Researcher: The binder covers a patch of ribosomal protein eL22-like, from jawed vertebrates, where a tryptophan, a tyrosine and two isoleucines lie among acidic residues.

The target is: MAPKKDKKPKKSTWKFNLDLTHAVEDGIFDSGNFEQFLREKVKVNGKTGNLGNVVHIERFKNKIIVVSEKQFSKRYLKYLTKKYLKKNNLRDWLRVVASDKETYELRYFQISQDEDESESED

The starting minibinder, 92 residues long, is: GLSEVEREVKRLIEIYDKLPGKRKEVGREFLRVSKGFLKKYPNRKMKRLRRMFIKAFEEGDEKQALKIMRLFLILLKKFKRRVEKRERERNQ

Predicted starting complex, target first:
């Protein structure tokens, strides 16, 4: 009989992605500035600017990858992203959409002709 | 039509980006083109975007003005696609 195996260490790692590709390629979103914003605003033990070895943020091919060794929710990432969009006057044009379980992406709002604002004739 | 507006806005963005000495001229032309578009196709979000452009342009915030012009073009392309789809469905 093989020795009784102790439980494998449970991985307490949270990984999420932000796909900024369209907005960056369109020239209206600065992914480097956003990366720095996240580094400054993510709270660890209630303090901002204190990522240490707990939260790793990197930028790769117009995507932001966030890996955390402490509990980190996808909703928290969405919240920070919306905060950045508002600060940079982008919130009215871009929305944060879940593209899969671990990923958000930025999408543009749909535009249609407003019936409430004007008639077709002057 | 809409294709001509799209081409002109795209051209204005390119000139604005690459030729700083022409930014006042290009910005004024963008205001004329966007005004004409919005008279024909009123839209609250695009009107607000144009107002934001006016503010950035008057304040000399060239980075913001360029970003707004790019946003305007993106939304114009989406609107154009919707109009073209609607016209195809009507013509069946």
């Amino acid at each position: 009989m093989a020795p009784k195996k102790d439980k494998k260490p449970k991985k307490s790692t949270w990984k999420f992605n932000l796909d900024l590709t369209h907005a960056v390629e369109d020239g209206i979103f600065d992914s480097g500035n956003f990366e720095q914003f996240l580094r400054e605003k993510v709270k660890v033990n209630g303090k901002t600017g204190n990522l240490g070895n707990v939260v790793h943020i990197e930028r790769f091919k117009n995507k932001i990858i966030v890996v955390s060794e402490k509990q980190f929710s996808k909703r928290y990432l969405k919240y920070l992203t919306k905060k950045y969009l508002k600060k940079n006057n982008l919130r009215d044009w871009l929305r944060v959409v879940a593209s899969d379980k671990e990923t958000y992406e930025l999408r543009y709002f749909q535009i249609s002709q407003d019936e409430d604002e004007s008639e077709s004739e002057d | 039509g809409l294709s001509e507006v799209e081409r002109e806005v795209k051209r204005l963005i390119e000139i604005y980006d690459k030729l700083p000495g022409k930014r006042k001229e290009v910005g004024r032309e963008f205001l004329r083109v966007s005004k004409g578009f919005l008279k024909k196709y009123p839209n609250r979000k695009m009107k607000r975007l144009r107002r934001m452009f006016i503010k950035a342009f008057e304040e000399g915030d060239e980075k913001q003005a360029l970003k707004i012009m790019r946003l305007f073009l993106i939304l114009l392309k989406k609107f154009k696609r919707r109009v073209e789809k609607r016209e195809r469905e009507r013509n069946q």

Modeller: The binder meets that patch mainly through its third and fourth helices. All structures and outcomes here are computed, not measured, with each effect judged by comparing predicted interfaces. Each trial starts from the best design so far, and its swaps carry forward only if they improve on it.

Researcher: The first trial pairs Lys40His with Asn43Arg. Binder Lys40, in helix 2, grazes target Gln113, while loop residue Asn43 hydrogen-bonds to the backbone of target Ser112. What happens?

Modeller: Predicted binding is about the same. His40 has no steady contact, while Arg43 lies against target Glu115 and forms a salt bridge with Asp116. Binder Phe79 loses contact with target Ile111 and Gln113, so gains and losses may cancel.

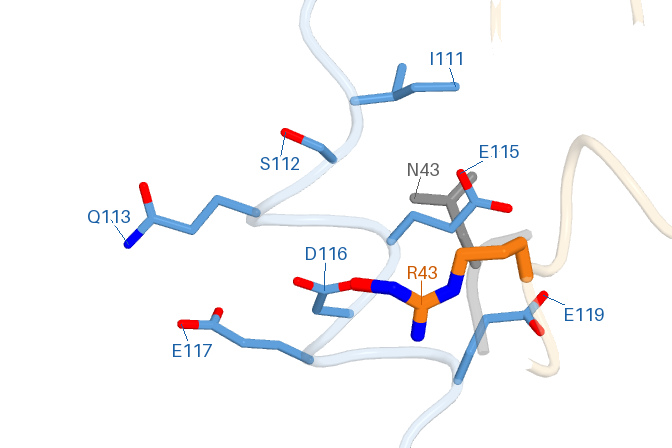
Asn43Arg, with the old side chain gray, the new one orange, and target residues including Ser112, Glu115 and Asp116 blue. Dashes in these pictures mark polar contacts in a single prediction; the text follows the consensus of the predictions, so the two can differ.

Researcher: What about Pro42Asn with Lys78Leu? Loop residue Pro42 shares a backbone hydrogen bond with target Asp114, and Lys78, in helix 4, rests on target Tyr108.

Modeller: Expected affinity hardly moves. Asn42 only brushes target Glu119, and Leu78 turns to target Ile111, perhaps trading one nonpolar contact for another.

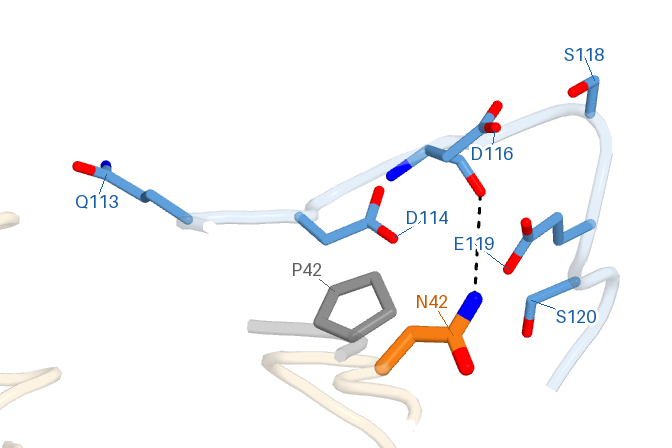
Pro42Asn near target Asp114 and Glu119.

Researcher: And Lys47Arg with Gln64Met? Lys47, in helix 3, has no steady partner, and Gln64, in helix 4, skims target Asn89.

Modeller: Predicted binding stays level. Arg47 remains unengaged, Met64 settles against Asn89, and binder Met46 picks up target Ile111. Those added contacts apparently count for little.

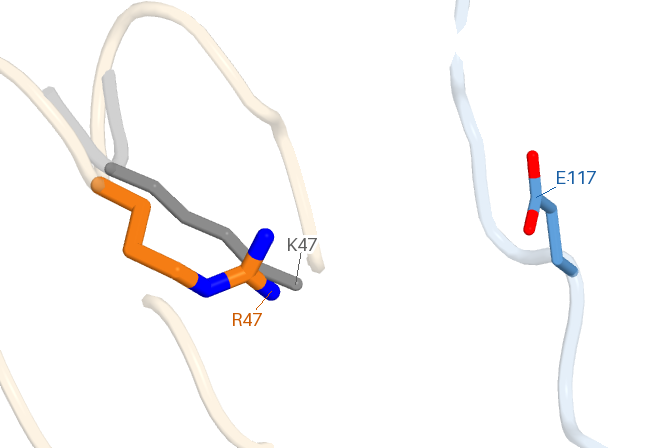
Lys47Arg with target Glu117.

Researcher: Next come Leu49Gln and Lys78Asn. Leu49, in helix 3, sits against target Trp93, and Lys78 against target Tyr108.

Modeller: Predicted binding is weaker, and the binder cannot be placed reliably, so its new contacts are unknown. Polar amides may cover those aromatic rings poorly, but neither swap can be blamed alone.

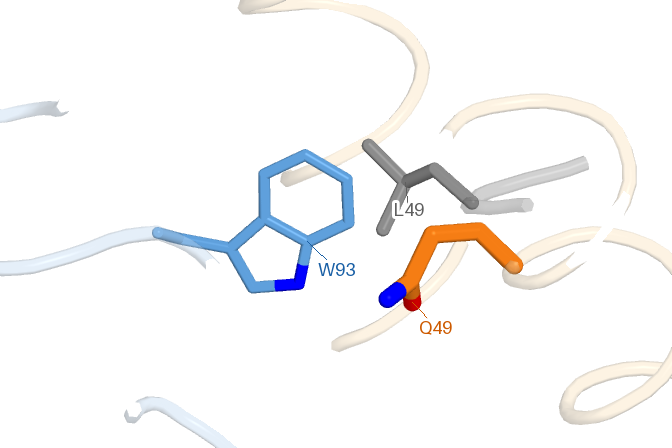
Leu49Gln beside target Trp93.

Researcher: Suppose Pro42Ser accompanies Leu49Trp, changing the residues that meet target Asp114 and Trp93.

Modeller: That pair is expected to reduce affinity. No dependable binding arrangement emerges. Tryptophan may be too bulky for the leucine's space, though losing proline could also loosen the loop.

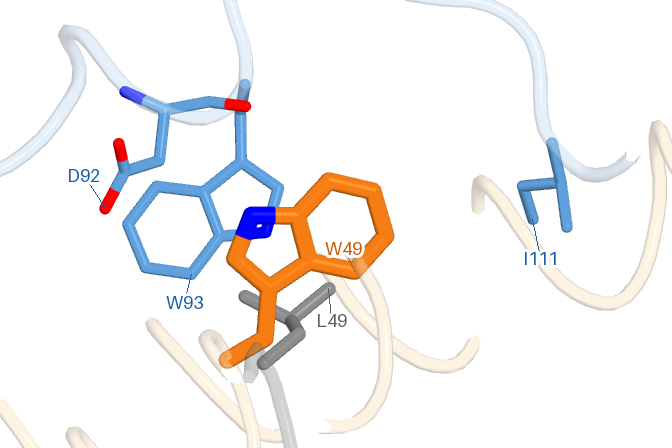
Leu49Trp with target Asp92, Trp93 and Ile111.

Researcher: How do Arg48Lys and Arg82Val fare? Arg48, in helix 3, contacts target Asp92 and Trp93, forming a salt bridge with the aspartate. Arg82, in helix 4, hydrogen-bonds to the backbone of target Ile111.

Modeller: Predicted binding is stronger, and this replaces the start as the best design so far. Lys48 keeps the salt bridge and the Trp93 contact, while Val82 only grazes Ile111. The contacts do not explain the gain.

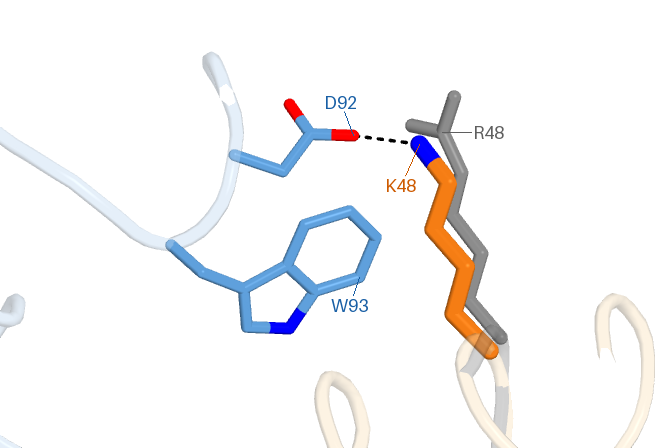
Arg48Lys beside target Asp92 and Trp93.

Researcher: Then Tyr41Ser with Phe79Gly? Loop residue Tyr41 has no steady target contact, while Phe79, in helix 4, lies across target Ile111, Ser112 and Gln113.

Modeller: Predicted binding is far weaker, with the binder's placement uncertain. Glycine removes the ring and tends to destabilize helices, which could explain it, although this trial cannot separate the swaps.

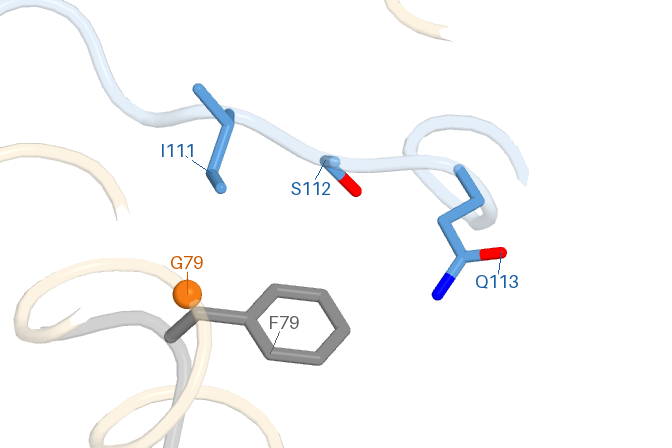
Phe79Gly with target Ile111, Ser112 and Gln113.

Researcher: In the binder's loop, what of Pro42Lys and Asn43Met? The old residues hydrogen-bond to the target backbone at Asp114 and Ser112.

Modeller: Modelled affinity is essentially unchanged. Lys42 brushes target Glu115 and Glu119, and Met43 leans on Ile111 and Ser112. The new packing may offset the lost hydrogen bonds.

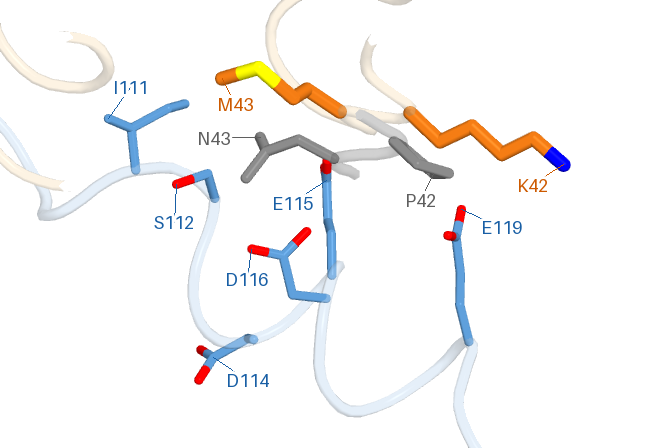
Asn43Met and Pro42Lys near target Ile111, Ser112, Glu115 and Glu119.

Researcher: Arg70Phe comes alone. In helix 4, the arginine rests against target Gly27.

Modeller: The swap is expected to reduce affinity. Phe70 makes only glancing contact with target Asp26 and Ile28. A flexible, positive side chain probably suits this acidic neighbourhood better than a rigid ring.

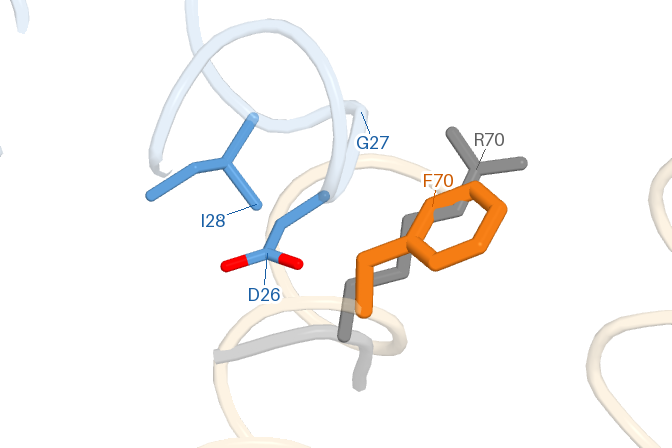
Arg70Phe with target Asp26, Gly27 and Ile28.

Researcher: What follows from Pro42Met and Ile74Asn? Pro42 has its backbone bond to target Asp114, and Ile74, in helix 4, nestles among target Asp26, Ile28 and Tyr108.

Modeller: Predicted binding is much weaker, and no trustworthy picture of the complex results. Other trials tolerate replacing Pro42, so the likelier cause is a polar asparagine in a largely nonpolar site, though that is not isolated.

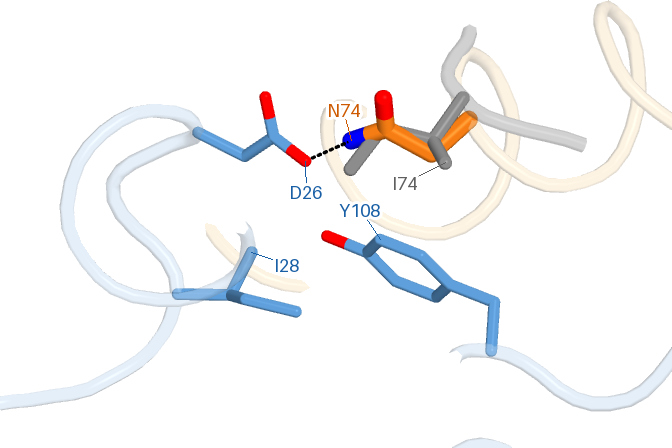
Ile74Asn among target Asp26, Ile28 and Tyr108.

Researcher: Leu49Gln returns, now with Leu75Ile in helix 4. Both leucines touch target Trp93, and Leu75 also touches target Ile111.

Modeller: There is little change in predicted binding. Both new residues keep those partners, but the binder shifts. Its Lys45 and Met46 gain packing against Trp93 as Lys48 and Met52 lose it, and Lys67 leaves target Ile28. Glutamine can thus be accommodated at 49, suggesting that the earlier loss depends at least partly on Lys78Asn.

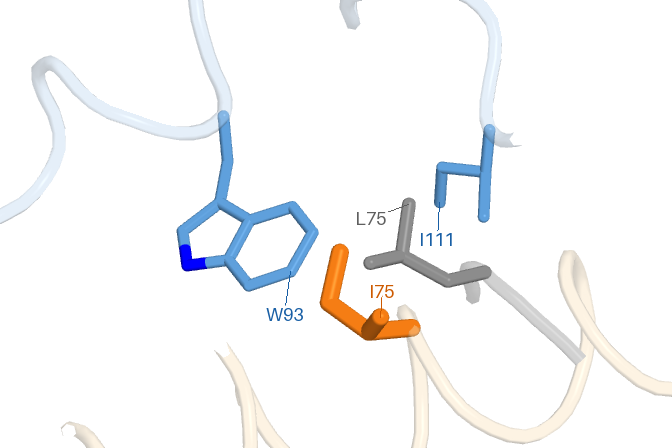
Leu75Ile beside target Trp93 and Ile111.

Researcher: And Leu49Phe with Arg51Ala, both in helix 3? Leu49 meets target Trp93, while Arg51 has no lasting target contact.

Modeller: Together they are expected to reduce affinity sharply. The complex is too uncertain to read contacts from. As with tryptophan, a ring at 49 may crowd the interface, but removing Arg51 could contribute.

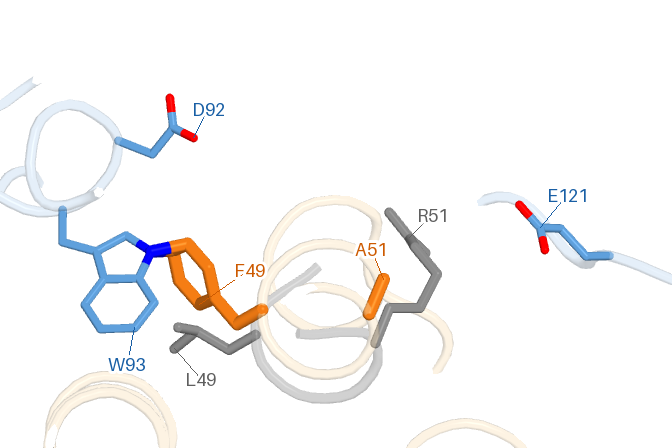
Leu49Phe and Arg51Ala with target Asp92, Trp93 and Glu121.

Researcher: Now Pro42His joins Lys67Ile. Pro42 bonds to target Asp114. Lys67, in helix 4, lies against target Ile28 and Leu90 and hydrogen-bonds to the backbone of Asn88.

Modeller: Predicted binding is far stronger, so both swaps enter the best design so far. His42 has no steady partner, Ile67 sits on Ile28, and binder Arg70 now reaches Ile28 too. Isoleucine plausibly suits this greasy spot better than a charged lysine, though the credit belongs to the pair.

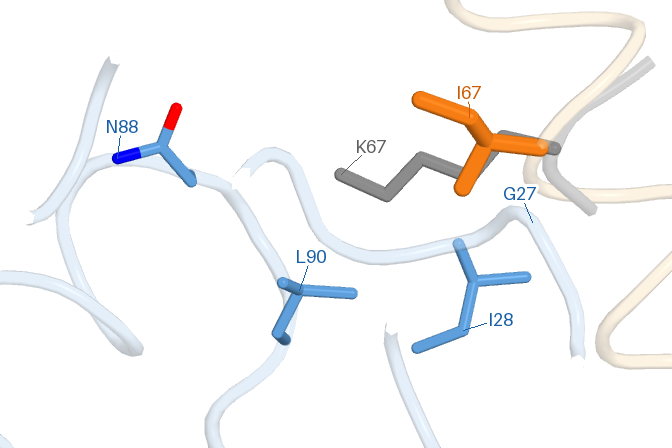
Lys67Ile with target Gly27, Ile28, Asn88 and Leu90.

Researcher: What does Phe79Gly do by itself? The ring currently rests on target Ile111.

Modeller: It makes predicted binding much weaker. Gly79 scarcely reaches Ile111. This time the loss traces to one swap, probably through missing nonpolar contact, a less stable helix, or both.

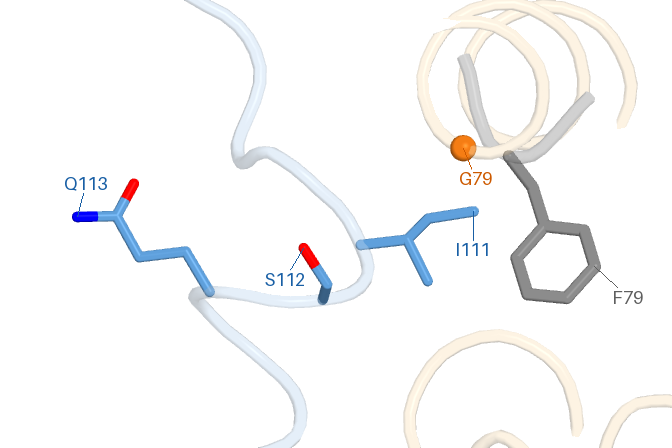
Phe79Gly near target Ile111, Ser112 and Gln113.

Researcher: And Leu75Phe by itself, where the leucine contacts target Trp93 and Ile111?

Modeller: It is expected to enhance affinity greatly, and it joins the best design so far. Phe75 keeps both partners and adds target Tyr108 and Phe109. The larger ring seems to fill an aromatic hollow that leucine only partly occupies.

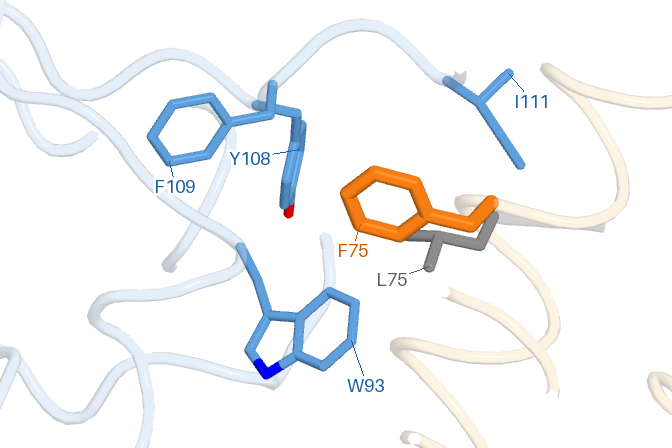
Leu75Phe among target Trp93, Tyr108, Phe109 and Ile111.

Researcher: How about Phe75Val with Lys78Arg? Phe75 has the partners just described, and Lys78 lies along target Tyr108.

Modeller: Predicted binding becomes far weaker. Val75 retains only target Ile111, while Arg78 touches Tyr108 and Ile111. The binder shifts, and its Asn43 and Met46 lose Ile111. Valine is probably too small to reach the aromatic rings, although Arg78 may play a part.

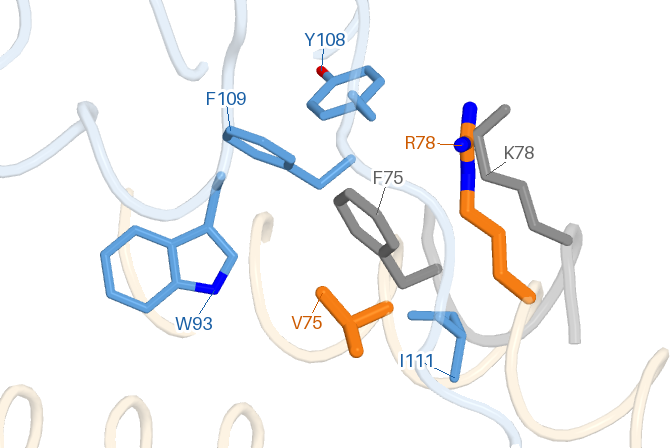
Phe75Val and Lys78Arg with target Trp93, Tyr108, Phe109 and Ile111.

Researcher: What about Lys45Val with Arg51His, in helix 3? Lys45 hydrogen-bonds to the backbone of target Asp92 and leans on Trp93, while Arg51 has no steady partner.

Modeller: Weaker binding is predicted. Val45 touches target Trp93 and Ile111 but lacks the hydrogen bond. His51 stays unengaged, and binder His42 gains contact with target Glu117. The lost bond is a plausible cause, though the swaps are not separated.

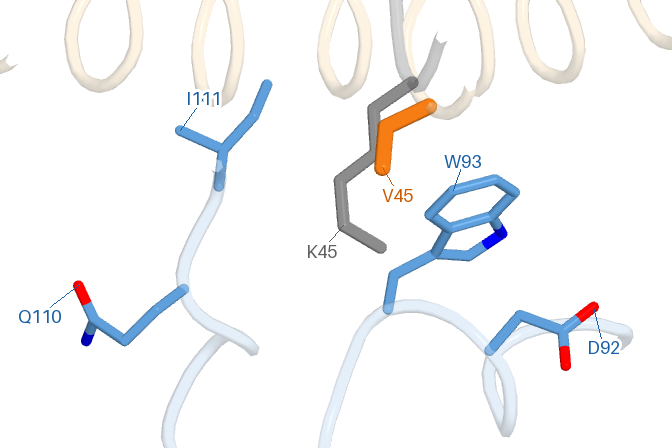
Lys45Val with target Asp92, Trp93, Gln110 and Ile111.

Researcher: Which design ranks highest overall?

Modeller: The one carrying Pro42His, Arg48Lys, Lys67Ile, Leu75Phe and Arg82Val. Its predicted binding is far stronger than the start's, and its interface is modelled with confidence.

Its sequence is: GLSEVEREVKRLIEIYDKLPGKRKEVGREFLRVSKGFLKKYHNRKMKKLRRMFIKAFEEGDEKQALIIMRLFLIFLKKFKRVVEKRERERNQ

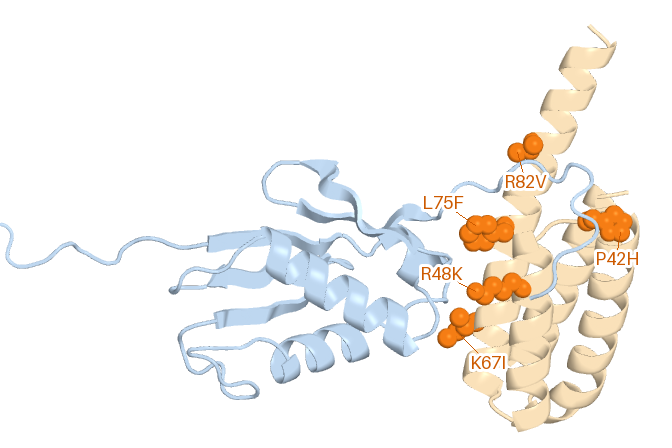
The final complex, with the target pale blue, the binder pale orange, and side chains that differ from the start as orange spheres.

Researcher: So what does this target want from a binder?

Modeller: The predictions favor nonpolar cover over target Ile28, Trp93, Tyr108 and Ile111. The clearest evidence is for phenylalanine at binder positions 75 and 79, each supported by a single swap. Paired swaps point to isoleucine at 67 and 74 and a medium-sized residue such as leucine at 49. Binder Met52 and Leu71 also cover Trp93, but are never varied.

Around that core, the predictions favor long, positive side chains on the binder: lysines at 45 and 48 toward target Asp92, and arginine at 70 beside target Gly27. Extra contacts with the target's acidic tail bring no clear benefit. They disfavor glycine at binder position 79 and phenylalanine at 70 and, less certainly, large rings at 49, asparagine at 74, and valine at 45 or 75.